Editing a minibinder against a CSD domain-containing protein

The target was a CSD domain-containing protein.

Target sequence: MGTVKWFNNVRGYGFITRGEGGEDIFVHYRNIRAEGYRSLAEGQSVEFQLQQGDKGLQAEDVVLLLS

Starting binder sequence: SLSPEEKIARLEEALKELDKQPTAKDLVRALKKVVKRNPGQKQLRSYSYAIDAFEEDNGDYFESAEAEQEFVRMLRRSAKDSIRTAIRALKALL

Predicted starting complex, target first:
């Protein structure tokens, strides 16, 4: 679970934060779950699968939380 | 073998350098250097994904000057926040 730090809808990528002091988590539009709209906005809450890659943290299976 | 103080000084210079960049291409180029020069700072590692994504597509193309400046504003603010977090973590070692 995290909060969208920023997402550029034209470019299709951005970052998720889990709070101050945490490592920012890269999100690409390809990793937003297809059943939902593939755009994000600053401040939105999301669930995701955390991936530790060679270039840092990235998010997979990103789902926008609407409740 | 940089000391925590020397690492902090490098990161503080990075903050100033990112502020000077007027275009998306300039900002991404500067950020790439910052990430390369500060390899031990985990707070910056994931920015390599954003750098790669920018360079891979029509990264220097924007639909308007306003769209470019919004991208620049978002990325600069985000990267600077991560640099400040790294500085804060290093200061905790002193």
């Amino acid at each position: 679970m995290g909060t969208v730090k920023w997402f550029n809808n034209v470019r299709g990528y951005g970052f998720i934060t889990r709070g101050e002091g945490g490592e920012d988590i890269f999100v690409h539009y390809r990793n937003i779950r297809a059943e939902g709209y593939r755009s994000l906005a600053e401040g939105q809450s999301v669930e995701f699968q955390l991936q530790q890659g060679d270039k840092g943290l990235q998010a997979e299976d990103v789902v926008l939380l609407l409740s | 073998s940089l000391s925590p103080e020397e690492k902090i000084a490098r990161l503080e210079e990075a903050l100033k350098e990112l502020d000077k960049q007027p275009t998306a291409k300039d900002l991404v180029r500067a950020l790439k250097k910052v990430v390369k020069r500060n390899p031990g700072q985990k707070q910056l590692r994931s920015y390599s994904y954003a750098i790669d994504a920018f360079e891979e597509d029509n990264g220097d193309y924007f639909e308007s000057a306003e769209a470019e400046q919004e991208f620049v504003r978002m990325l600069r603010r985000s990267a600077k926040d991560s640099i400040r977090t790294a500085i804060r973590a290093l200061k905790a070692l002193l």

All structures and effects on binding described here came from computational prediction, and none was measured.

Trial 1 made the edits R45->K and G59->D, and the model saw no real change in binding. In the binder's third helix, R45 had hydrogen-bonded to the backbone of target D54, whereas lysine lay against target K55 and G56. In the following loop, G59 had made a backbone hydrogen bond to target R11, which aspartate only grazed. Neither bond seemed essential, and the starting design remained the parent.

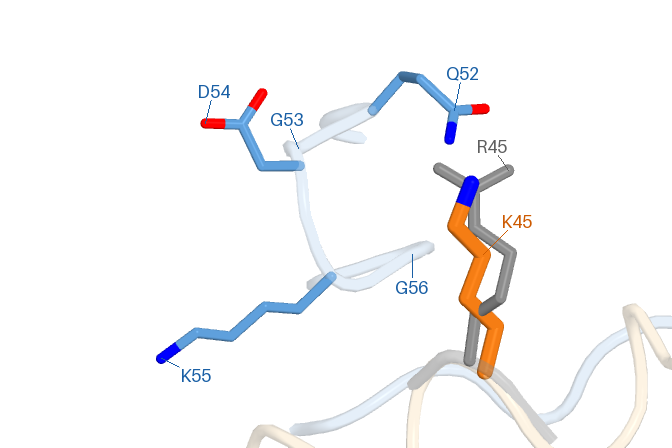
Binder edit R45->K beside target Q52, G53, D54, K55 and G56, with the old side chain in gray, the new one in orange and target residues in blue. In every panel, a dashed line is a polar contact in that particular model; the text follows the consensus of the predictions, so the two can differ.

Trial 2 combined P39->R with S48->R and was predicted to bind better. Loop position 39 had no lasting contact with the target before or after, and position 48, in helix 3, rested against target K55 as either residue. The visible changes were nearby. Binder S46 traded its backbone bond with target K55 for hydrogen bonds to target E23 and the L57 backbone, and binder R45 settled against target G56. Helix 3 may have seated better, although neither edit could be credited alone. This design became the parent.

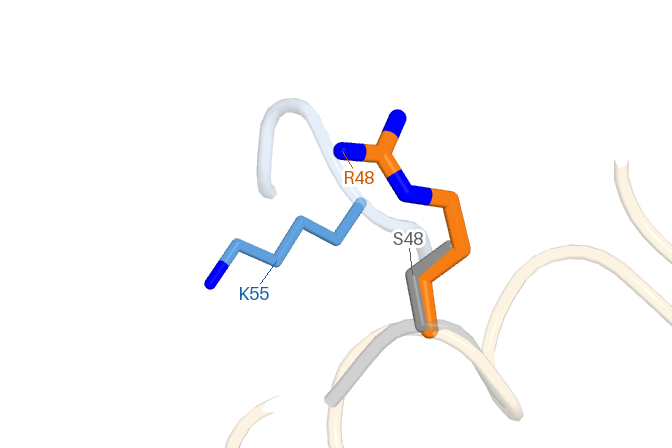
Binder edit S48->R beside target K55.

Trial 3 introduced M74->Q and S78->G, both in helix 4, and scored above the parent. Glutamine kept methionine's contacts with target W6 and N8, and its amide added hydrogen bonds to N8 and the backbone of target F7. Glycine gave up serine's packing and hydrogen bond with target W6 but kept the backbone bond to target K5, while binder D81 gained a salt bridge to that lysine. A polar group at 74 and more room at 78 could each have helped the helix meet this strand. Both edits were carried forward in the new parent.

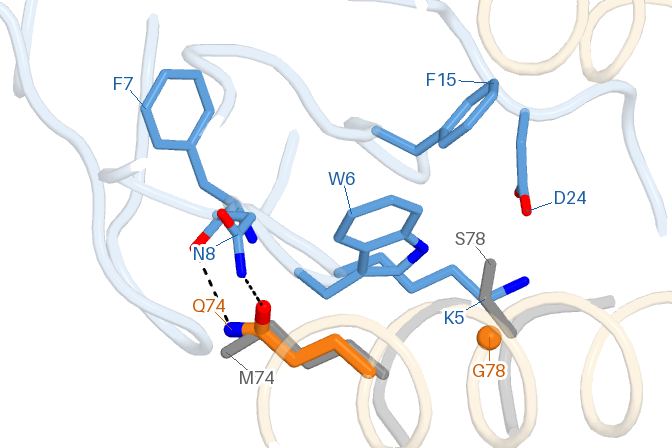
Binder edits M74->Q and S78->G with target K5, W6, F7, N8, F15 and D24.

Trial 4, with R48->E and Q74->M, was computed to be unfavorable. Glutamate still lay against target K55, but formed no salt bridge despite its opposite charge. Methionine touched target W6 and N8 without replacing glutamine's hydrogen bonds. Binder S46 also lost its bonds to target E23 and L57, and binder A50 left target Y13. The missing polar contacts offered a plausible explanation, and the parent was retained.

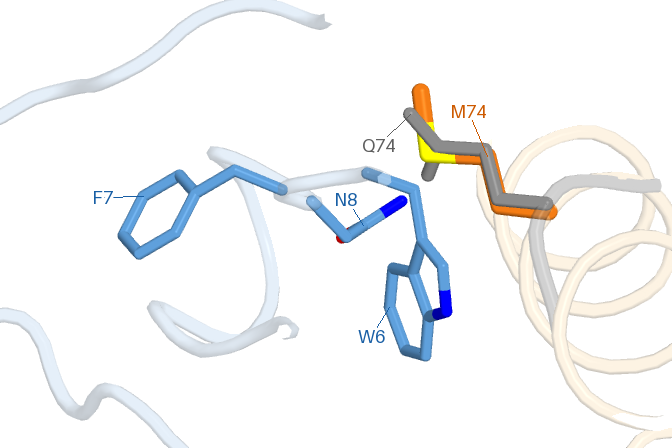
Binder edit Q74->M beside target W6, F7 and N8.

Trial 5 tested K42->R alone and scored level with the parent. Both side chains, in helix 3, merely brushed the target loop around G22 and E23. Exchanging one positive residue for another at the fringe of the interface apparently mattered little, and the edit was not kept.

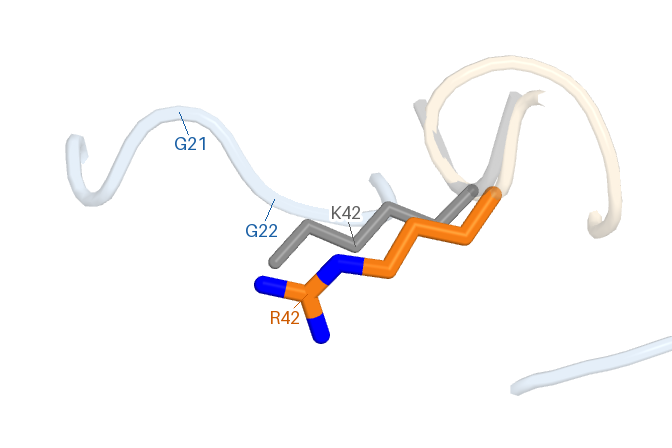
Binder edit K42->R near target G21 and G22.

In trial 6, S46->Q and E63->K gave a design less likely to bind, by the model. Glutamine retained the hydrogen bonds to target E23 and the D24 backbone, but lost the one to the L57 backbone and instead leaned against target G56 and L57. Neighboring binder R45 lost its packing with target E23 and G56, suggesting that the longer side chain disturbed a snug site. Loop residue 63 went from grazing target V10 to making no stable contact, and its charge reversal may also have contributed. Both edits were dropped.

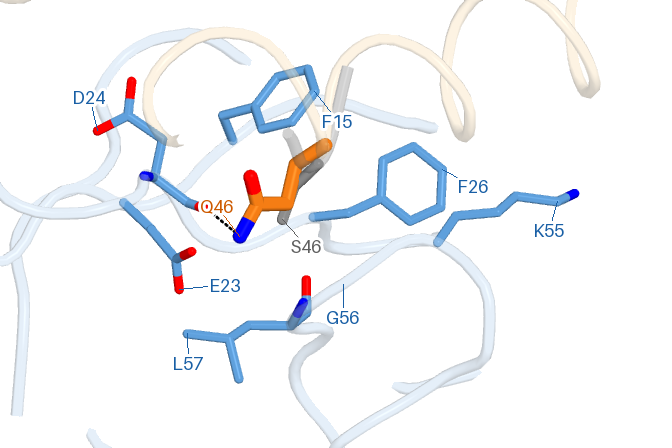
Binder edit S46->Q among target F15, E23, D24, F26, K55, G56 and L57.

Trial 7 paired Q74->H with D81->S, leaving predicted binding about the same. Histidine preserved the contacts with target W6 and N8, including a hydrogen bond to N8, though not the bond to the F7 backbone. Serine at 81, further along helix 4, lost the salt bridge to target K5. The result suggested that this bridge was dispensable and that another polar side chain reaching N8 could stand in for glutamine. The parent was unchanged.

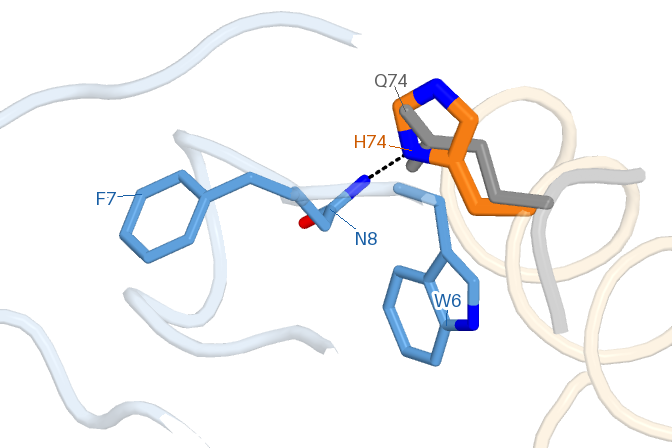
Binder edit Q74->H beside target W6, F7 and N8.

Trial 8 made F71->Q and D81->V and was predicted to bind worse. The phenylalanine, in helix 4, had nestled against target N8, R11 and Y13. Glutamine hydrogen-bonded to N8 and Y13 but no longer supplied that broad packing surface. Valine touched target K5 without a salt bridge. Since loss of the bridge had been tolerated in trial 7, removal of the aromatic ring was the likelier cause, although the edits were not separated. Neither was kept.

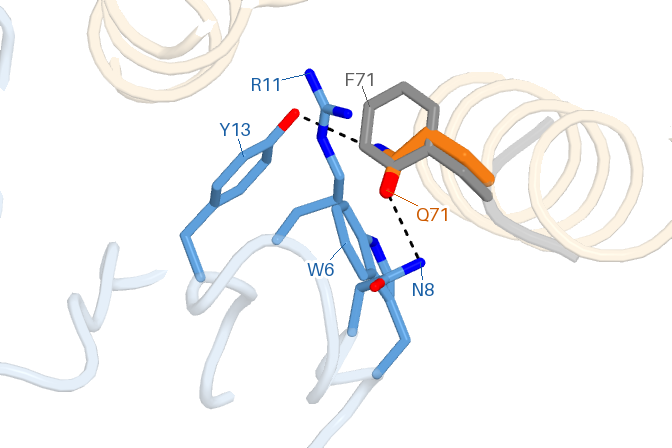
Binder edit F71->Q with target W6, N8, R11 and Y13.

Trial 9, S82->A, was computed to be neutral. Removing this helix 4 hydroxyl eliminated hydrogen bonds to target K5 and D24, and binder R45 and S46 also lost interactions with target E23. Binder Y47, however, gained a hydrogen bond to target D24, which may have compensated. The parent kept its serine.

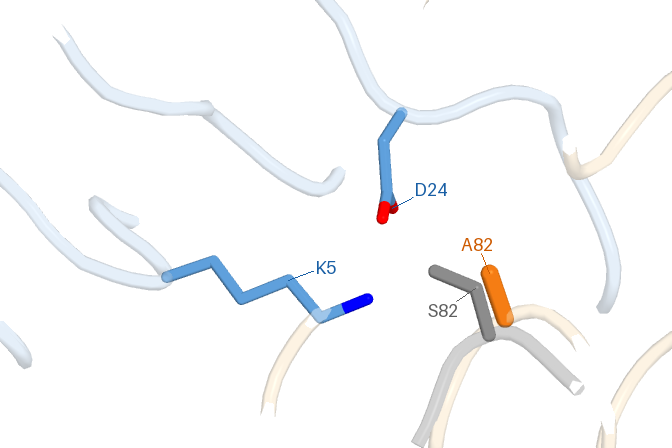
Binder edit S82->A beside target K5 and D24.

Trial 10 changed only F71->R and scored far below the parent. Arginine still touched target N8 and R11, but lost Y13 and brought its positive charge close to that of R11. The binder's adjoining loop also let go of target R11, with G59 and Y61 losing their backbone hydrogen bonds and F62 its packing. Charge repulsion, added to the loss of the ring, probably disrupted this whole patch. The edit was discarded.

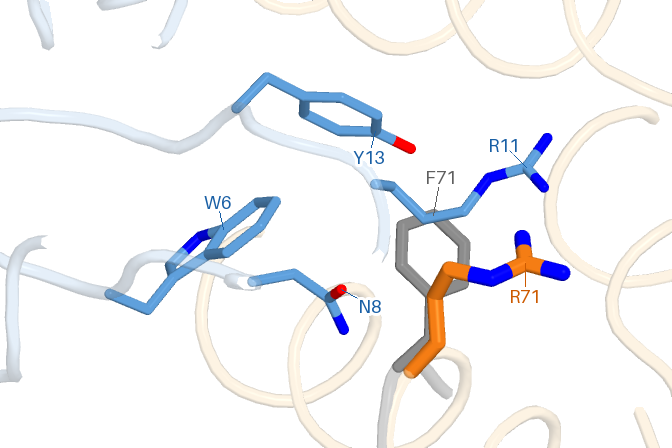
Binder edit F71->R with target W6, N8, R11 and Y13.

With R48->V and A50->V, trial 11 was about as likely to bind as the parent, by the model. Valine at 48 maintained contact with target K55, so that contact did not require a charge. At position 50 in helix 3, alanine had touched target Y13 and F15, and valine also reached W6 and F26. The wider contact brought no net gain, either because it was worth little or because losing R48 offset it. The parent stayed in place.

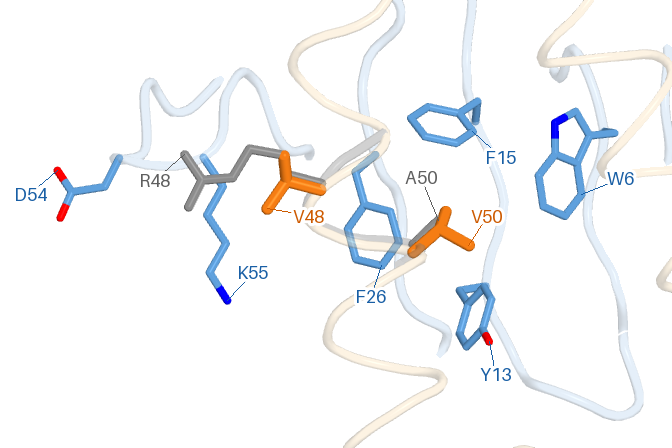
Binder edits A50->V and R48->V with target W6, Y13, F15, F26, D54 and K55.

Trial 12 combined R45->Y with Q74->N and was computed to be unfavorable. Tyrosine lay against target E23 but lost arginine's salt bridge to it and the contact with target G56. Binder S46 again lost its bonds to target E23 and L57. Asparagine, shorter than glutamine by a methylene group, touched target W6 and made a backbone hydrogen bond with it, but no longer reached F7 or N8. An amide alone thus seemed insufficient at 74, though either edit could have caused the decline. Neither was carried forward.

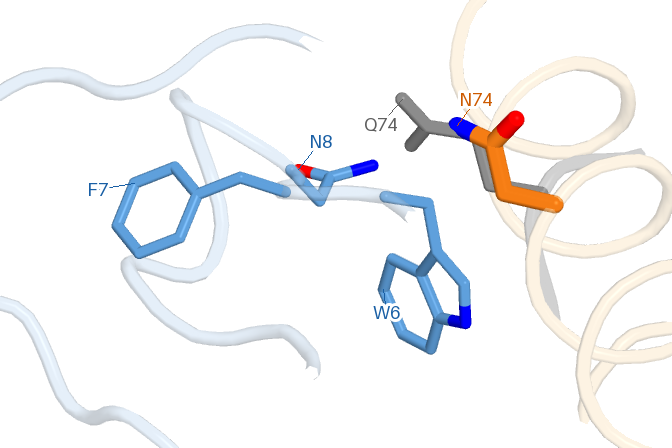
Binder edit Q74->N beside target W6, F7 and N8.

In trial 13, the single edit G78->D was predicted to bind much worse. Aspartate gained a salt bridge with target K5 and both packed against and hydrogen-bonded to target W6. However, the backbone bond to K5 disappeared, and the new carboxylate sat near the negative charge of target D24. Repulsion and crowding at this close approach probably outweighed the added contacts. Glycine was retained.

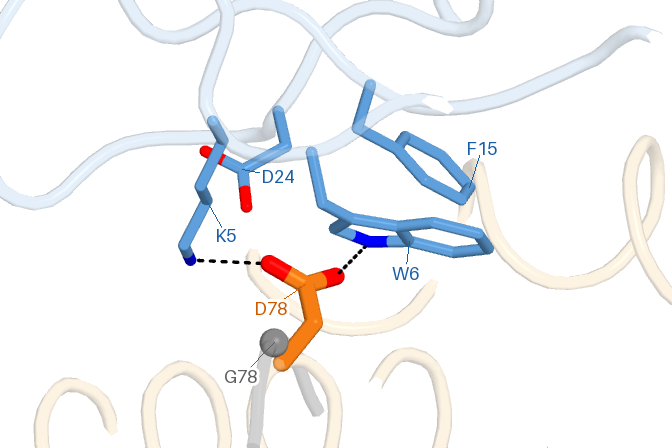
Binder edit G78->D among target K5, W6, F15 and D24.

Trial 14, carrying G59->Q and Q74->L, scored below the parent. Position 59 kept its backbone hydrogen bond to target R11. Leucine, like methionine before it, touched target W6 and N8 but could not hydrogen-bond through its side chain. This again pointed to the value of a polar group reaching N8, although a cost from replacing the flexible loop glycine could not be excluded. The edits were set aside.

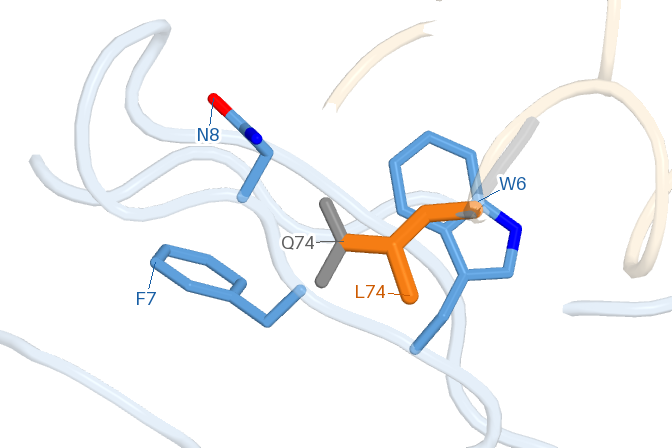
Binder edit Q74->L beside target W6, F7 and N8.

Trial 15 made Y61->D and G78->S, with no appreciable effect on predicted binding. The backbone hydrogen bonds from binder loop positions 59 and 61 to target R11 were lost. Serine at 78 kept the backbone bond to target K5 and restored its earlier contacts with W6. Unless the edits offset each other, position 78 tolerated a small neutral side chain, and the gain in trial 3 probably owed more to Q74. The parent remained as it was.

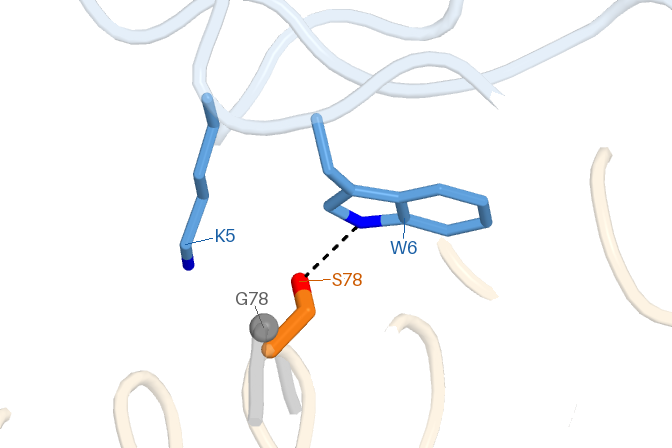
Binder edit G78->S beside target K5 and W6.

Trial 16 introduced Y49->E and F54->W in helix 3 and was less likely to bind, by the model. Tyrosine had spread across target F26, K55, G56 and Q58 and hydrogen-bonded to the G56 backbone. Glutamate kept only the contacts with F26 and K55, and binder S46 lost its bonds to target E23 and L57. Tryptophan at 54 rested against target R11 as phenylalanine had. Loss of the tyrosine was therefore the more evident explanation, and both edits were dropped.

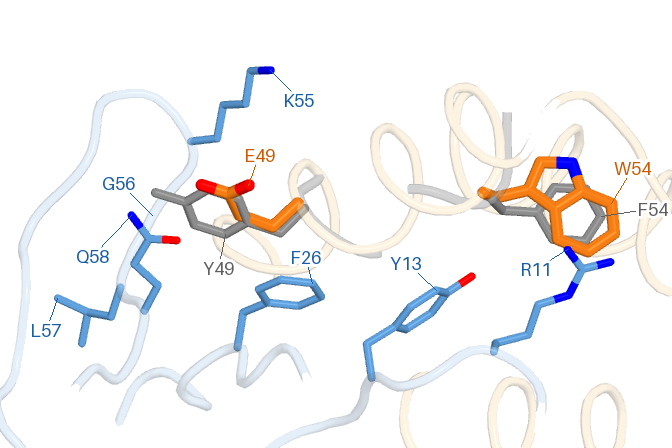
Binder edits Y49->E and F54->W with target R11, Y13, F26, K55, G56, L57 and Q58.

Trial 17 tested A50->L alone and was predicted to bind better. Where alanine had met only target Y13 and F15, leucine also reached W6 and F26, and binder Y49 gained contact with target L57. The design improved even though binder R45 lost its salt bridge to target E23. Valine had touched the same aromatic residues without a net gain, so leucine's longer side chain may have filled the space better, although the accompanying edit in trial 11 blurred that comparison. Leucine was kept.

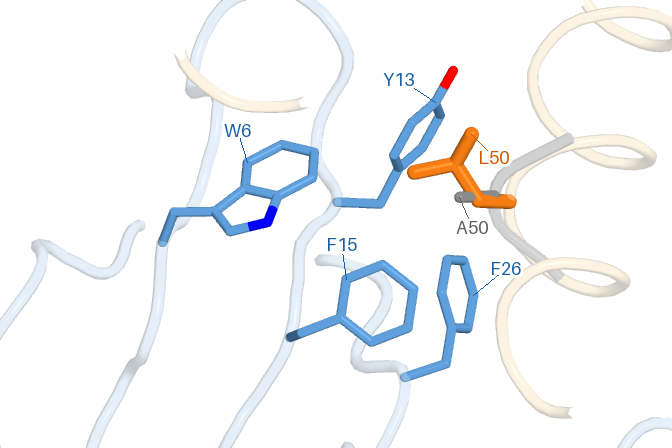
Binder edit A50->L against target W6, Y13, F15 and F26.

The design from trial 17 was the best overall. It carried P39->R, S48->R, A50->L, M74->Q and S78->G, scored far above the starting design, and had a confidently predicted interface.

Final binder sequence: SLSPEEKIARLEEALKELDKQPTAKDLVRALKKVVKRNRGQKQLRSYRYLIDAFEEDNGDYFESAEAEQEFVRQLRRGAKDSIRTAIRALKALL

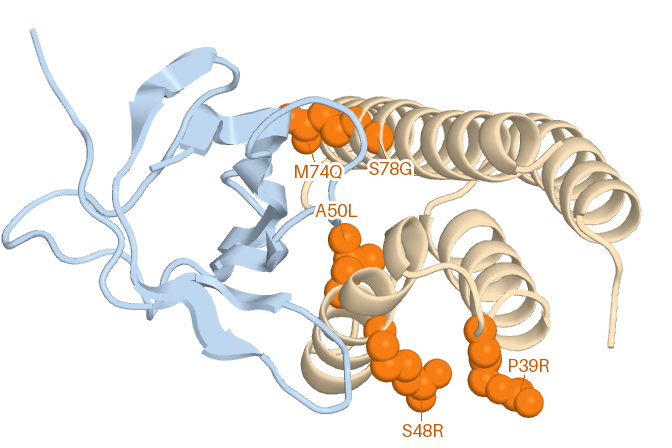
The final complex, with the target in pale blue, the binder in pale orange and side chains that differ from the start as orange spheres.

For this target, the predictions favored hydrophobic coverage of the aromatic surface formed by W6, Y13, F15 and F26, with leucine at binder position 50. They favored aromatic residues on either side, with binder Y49 against target F26 and the K55 to Q58 segment, and binder F71 against target N8, R11 and Y13. Binder position 74 appeared to need a polar side chain able to hydrogen-bond to target N8, such as glutamine or histidine. Small neutral residues suited the close approaches, with serine at binder position 46 and glycine or serine at 78. Peripheral polar contacts, such as those of binder D81 and S82, seemed more expendable. The clearest things to avoid, by the model, were a positive charge at binder position 71, beside target R11, and a negative charge at 78, beside target D24.